# Substitutions in a minibinder against a Halobacillus acetyltransferase

The target was a GNAT-family acetyltransferase from Halobacillus: MNLFKISPAKLHVADSILRLQFLSYQVEAAIVGFPDLPPCEDTVTSIMESGETFIGAYIGADLVGAISYKIEDNYIDIYRLMVHPEHFRKGIGQSLLRNVIGTYPSKHSYVFTGSENTPAINLYTSHGFHPTHEKEVTPGMFLTRLERSTSEAN

The starting design was a 64-residue minibinder: MKTAVDTDAELKKTVEKLEEALERQAAKFFELVENGASKEKLKKFASFIESLQRVYEMSKKALQ

The binder's N-terminal loop ran along the target strand carrying Leu81 and Val83, then past the loop carrying Phe88 and Arg89. Its first helix lay against target Ala30, Ile31 and Pro119, and its second against target Phe22, Leu23, Gln26 and His84 to Glu86. All structures and binding outcomes here were computed, not measured. Each mutant was made from, and compared with, the best design so far, called the parent.

## D6Q

D6Q left predicted affinity essentially unchanged, so the parent stayed. Binder Asp6, in the N-terminal loop, only grazed the target around Gly91 to Gln94, and glutamine made no firm contact either.

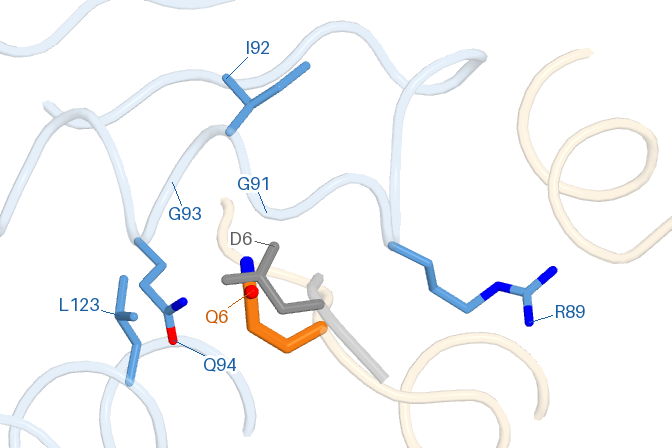
D6Q, with the old side chain gray, the new one orange, and target residues including Arg89 and Gln94 blue. In every panel, a dashed line is a polar contact in that particular model; the description keeps to bonds found in a majority of the models.

## A4W, Q25Y and L52I

Together, A4W, Q25Y and L52I gave a large predicted loss, and the mutant could not be placed reliably. Binder Ala4 had sat among target Leu81, Val83 and Leu123, where tryptophan may not fit, though the two helix substitutions could also have contributed.

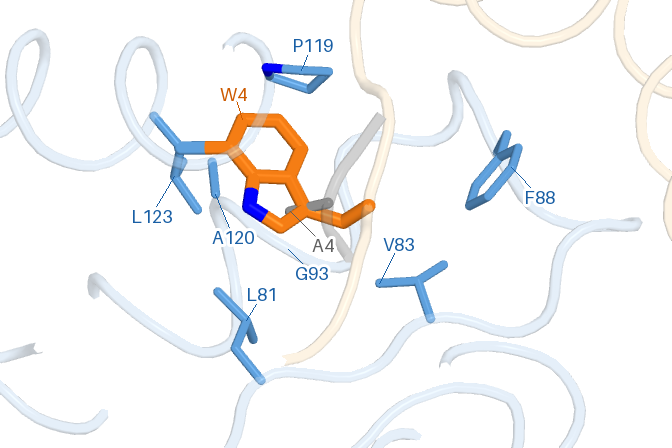
A4W among target Leu81, Val83 and Leu123.

## K2H

K2H made a better predicted binder, which became the parent. Binder Lys2 had hydrogen-bonded to the backbones of target Tyr79 and Phe112. Histidine kept the Phe112 bond, added one to Tyr124, and packed against Arg80, Thr113 and Tyr124. A compact polar ring apparently suited this pocket, offering both packing and hydrogen bonding.

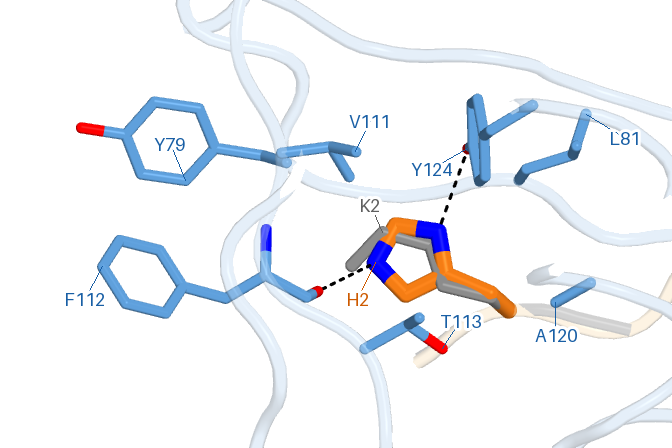
K2H beside target Tyr79, Phe112, Thr113 and Tyr124.

## H2L, T3S and S51N

Predicted affinity decreased sharply with H2L, T3S and S51N. Binder Leu2 still occupied the pocket but could not hydrogen-bond to target Phe112 or Tyr124. Ser3 lost threonine's packing against target Val27 and Phe88, and Asn51, in the binder's second helix, lost the bond to target Gln26. Any of these losses could have mattered.

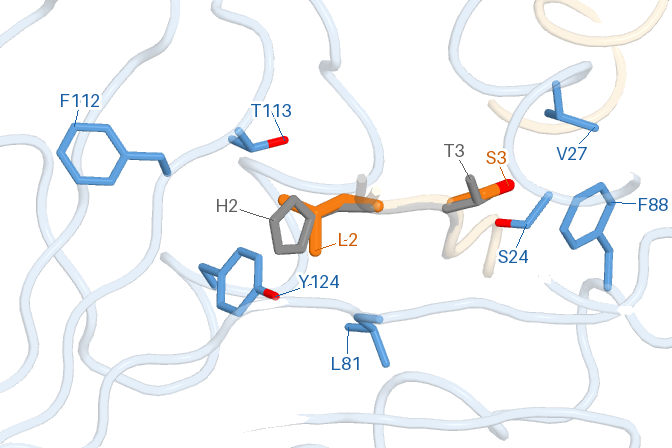
H2L and T3S with target Ser24, Val27, Phe112 and Tyr124.

## H2I, A4R and A62G

The mutant carrying H2I, A4R and A62G was a far poorer predicted binder. No dependable complex emerged, so contacts could not explain it. Losing histidine's polar ring, crowding position 4 and loosening the second helix with glycine were all plausible causes.

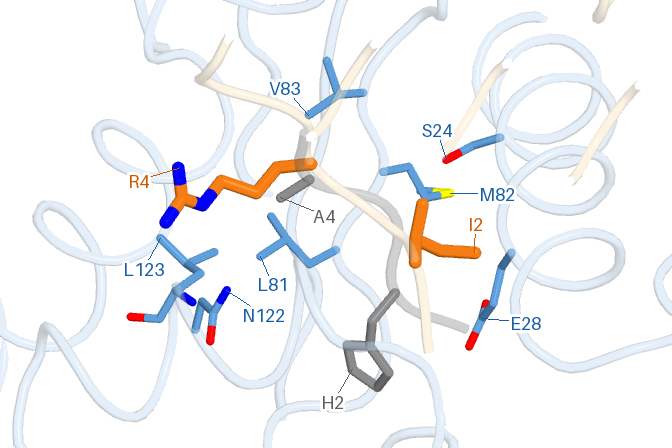
H2I and A4R with target Glu28, Leu81, Val83 and Leu123.

## M58A

M58A was expected to hurt binding. From the binder's second helix, Met58 had reached target Leu23, His84, Pro85 and Glu86. Alanine kept only Pro85 and Glu86, and a new salt bridge from binder Lys61 to target Glu86 apparently did not compensate.

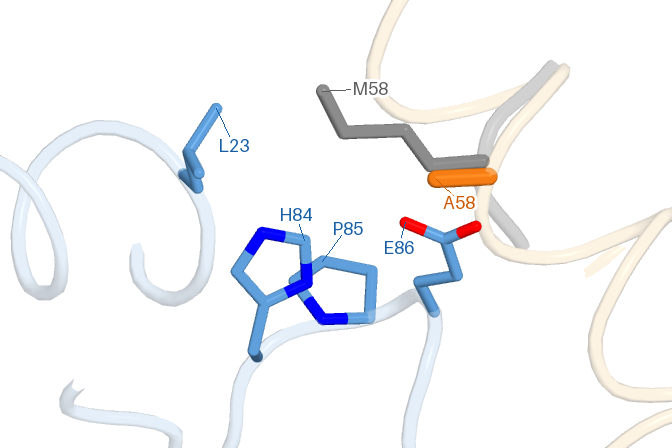
M58A facing target Leu23, His84, Pro85 and Glu86.

## M58P

M58P brought a large predicted loss, with no trustworthy placement on the target. Proline lacks both methionine's reach and a backbone amide hydrogen, so it probably disrupted the helix as well as the packing.

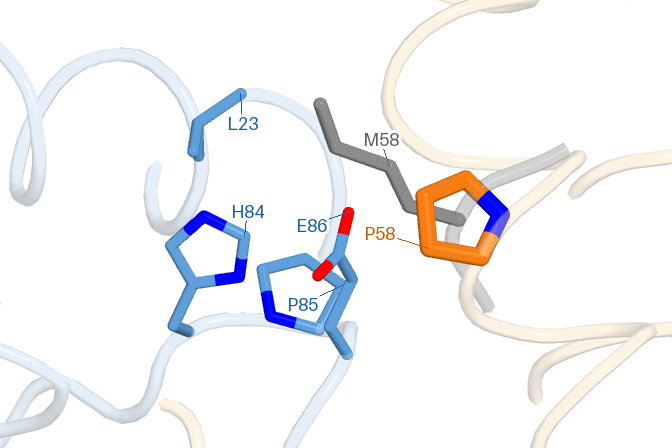
M58P beside target Leu23, His84, Pro85 and Glu86.

## S59N

With S59N, predicted affinity decreased greatly. Binder Ser59 had only brushed the target, whereas asparagine packed against target Phe88. However, binder Leu11 lost its own Phe88 contact, and binder Val55 and Met58 both lost target Leu23. The larger side chain seemed to have shifted the helices out of position.

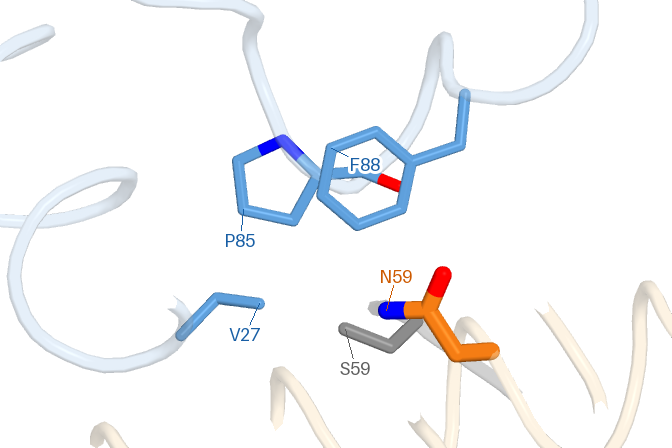
S59N near target Val27, Pro85 and Phe88.

## M58I

M58I produced a much poorer predicted binder. Like alanine, isoleucine retained target Pro85 and Glu86 but missed Leu23 and His84. Binder Leu18 and Phe48 also lost packing contacts. Hydrophobicity alone thus appeared insufficient, and branching near the backbone may have fitted this helical site badly.

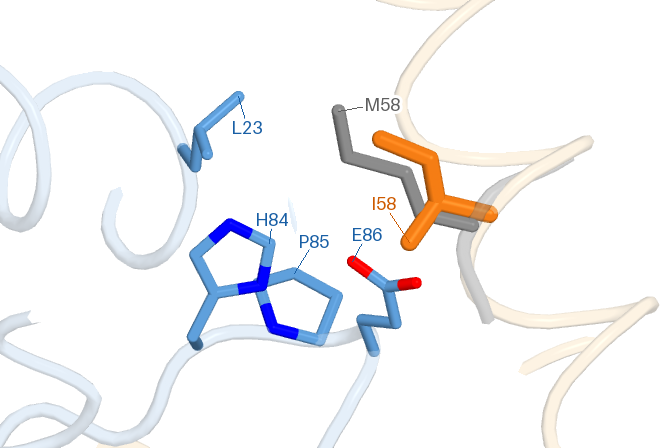
M58I with target Leu23, His84, Pro85 and Glu86.

## M1D

M1D gave a predicted loss. Binder Met1 had rested against target Gln21, Tyr25 and Met82. Aspartate preserved the backbone bond to target Leu81 but gave up that packing and put a negative charge near target Glu28 and Asp42, which likely repelled it.

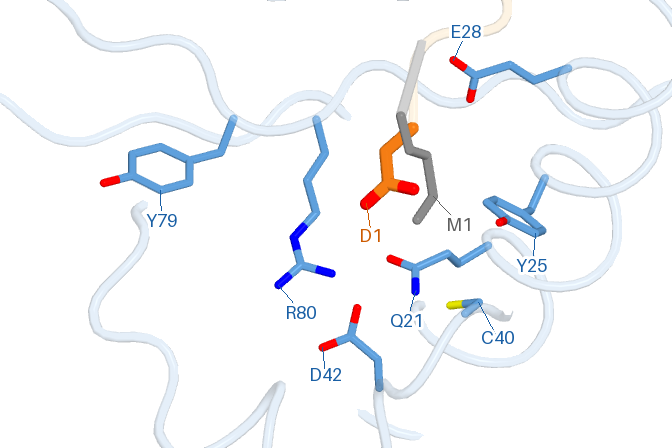
M1D among target Gln21, Tyr25, Glu28 and Asp42.

## E10M, S59P and L63P

Combining E10M, S59P and L63P was expected to hurt badly, and left the binding geometry unresolved. Methionine was unlikely to replace binder Glu10's hydrogen bond to target Asn122, and the prolines may have broken the second helix.

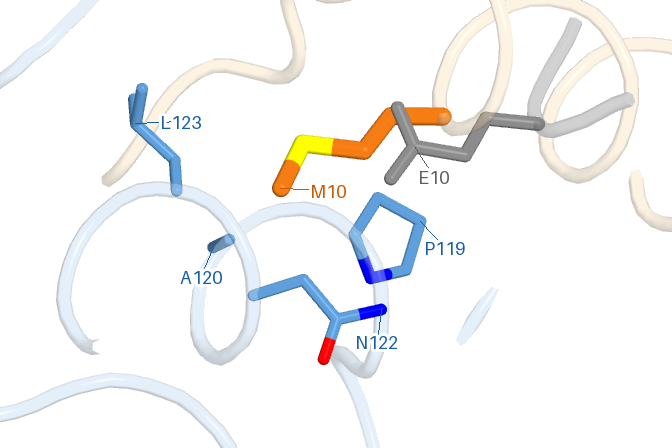
E10M near target Pro119 and Asn122.

## V5P, E10D and A62S

V5P, E10D and A62S made no appreciable difference to predicted binding and were not kept. Binder Pro5 preserved the contacts with target Phe88 and Arg89, as binder Asp10 did with target Pro119 and Asn122. Binder Ser62 traded a bond to target Arg89 for bonds to the Pro85 and Glu86 backbones.

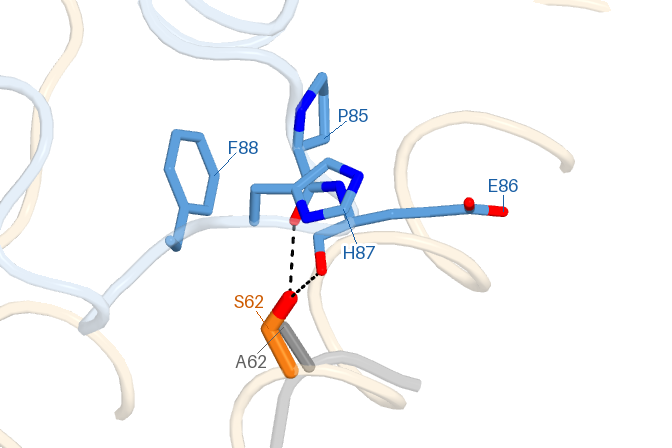
A62S beside target Pro85, Glu86 and Phe88.

## D6E

D6E increased predicted affinity and joined K2H in the parent. Where aspartate had only skimmed the surface, binder Glu6 hydrogen-bonded to the backbones of target Gly91, Gly93 and Gln94. These lay at the start of a helix, where exposed amides commonly welcome an anion. Since the similarly long but neutral glutamine had not helped, both reach and charge probably mattered.

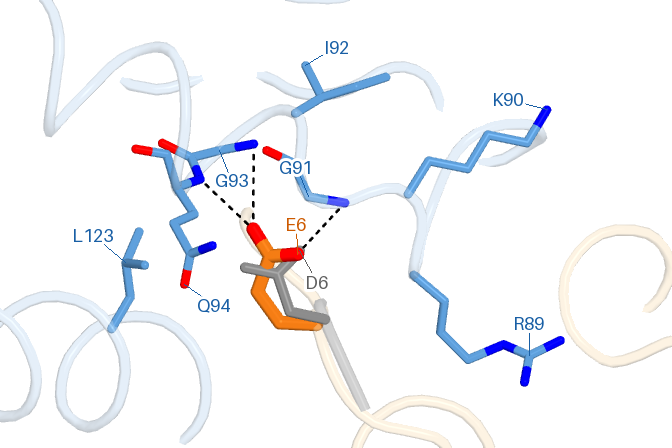
D6E with target Gly91, Gly93 and Gln94.

## A4L, D8E and E10W

A large predicted loss followed A4L, D8E and E10W, leaving no credible complex to inspect. Once again, a mutant with a bigger residue at binder position 4 fared badly, although tryptophan also replaced Glu10, the partner of target Asn122.

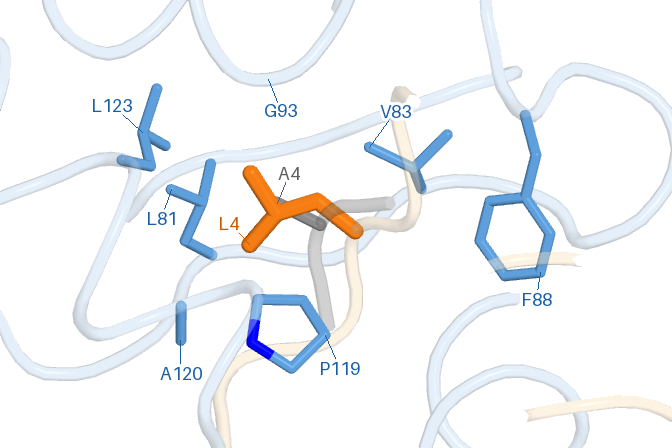
A4L among target Leu81, Val83 and Leu123.

## D8E, A9E and K13W

D8E, A9E and K13W, all in the binder's first helix, gave a predicted gain and were carried forward. Lys13 had made no lasting contact, whereas Trp13 packed against target Ile31 and Pro119. Binder Glu8 still touched target Arg89 but lost the salt bridge, and position 9 stayed off the interface. The added hydrophobic packing was the likeliest explanation, but K13W was never tested alone.

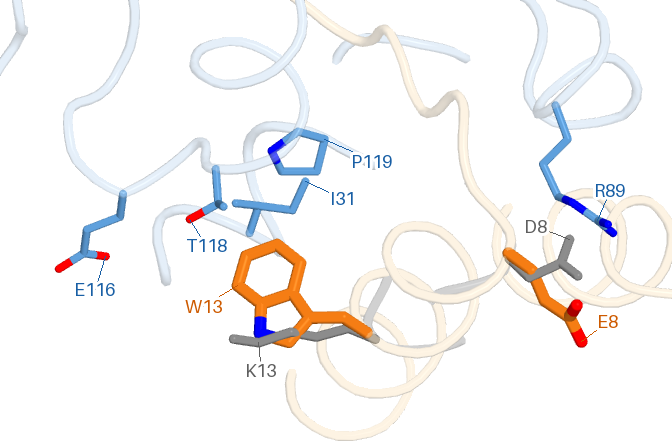
K13W and D8E with target Ile31, Arg89 and Pro119.

## V5F, R24L and F48W

V5F, R24L and F48W yielded a far poorer predicted binder. Binder Phe5 added packing against target Val27 and Ile31, and binder Trp48 reached target Pro39. Meanwhile, binder Leu24 lost arginine's glancing contacts, and binder Ala62 lost its bond to target Arg89. These mixed changes did not readily explain so large a loss.

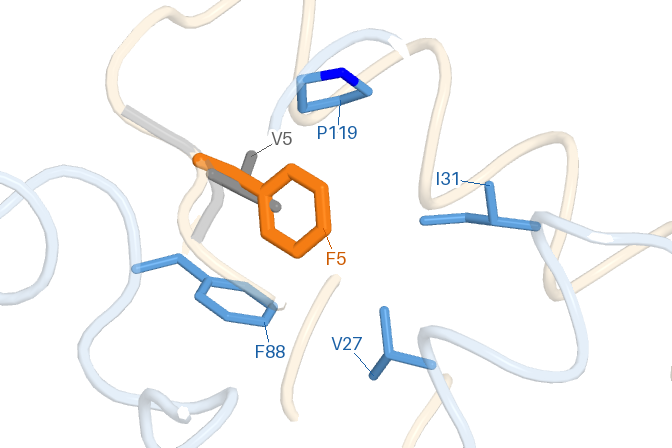
V5F among target Val27, Ile31, Phe88 and Pro119.

## The final design

The best design carried K2H, D6E, D8E, A9E and K13W, and was a far better predicted binder than the start, with a confidently modelled interface.

Its sequence was: MHTAVETEEELKWTVEKLEEALERQAAKFFELVENGASKEKLKKFASFIESLQRVYEMSKKALQ

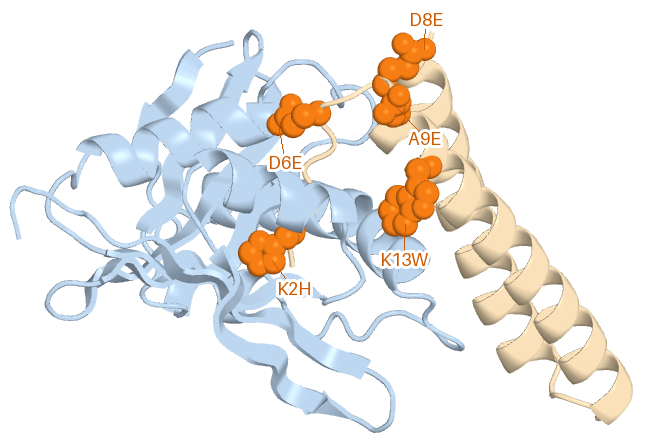
The final complex, with the target pale blue, the binder pale orange, and side chains that differ from the start as orange spheres.

## What this target wanted from a binder

The predictions favored an N-terminal loop whose backbone hydrogen-bonded to target Leu81, Val83 and Arg89. Along that binder loop, they preferred methionine's packing to an acid at position 1, a hydrogen-bonding ring at 2, and glutamate's reach and charge at 6. Binder Thr3, the small Ala4 and the modest Val5 were retained, though they were varied only alongside other substitutions.

In the binder's first helix, the favored design had an acid at 10 bonding to target Asn122 and a large aromatic at 13 bridging target Ile31 and Pro119. In the second, it had Ser51 bonding to target Gln26, a long, unbranched methionine at 58 reaching target Leu23 and His84, and a small serine at 59.

The predictions argued against shortening or branching binder residue 58, enlarging 59, or putting proline in the second helix, and more tentatively against bulk at 4 or 5 and purely aliphatic residues at 2.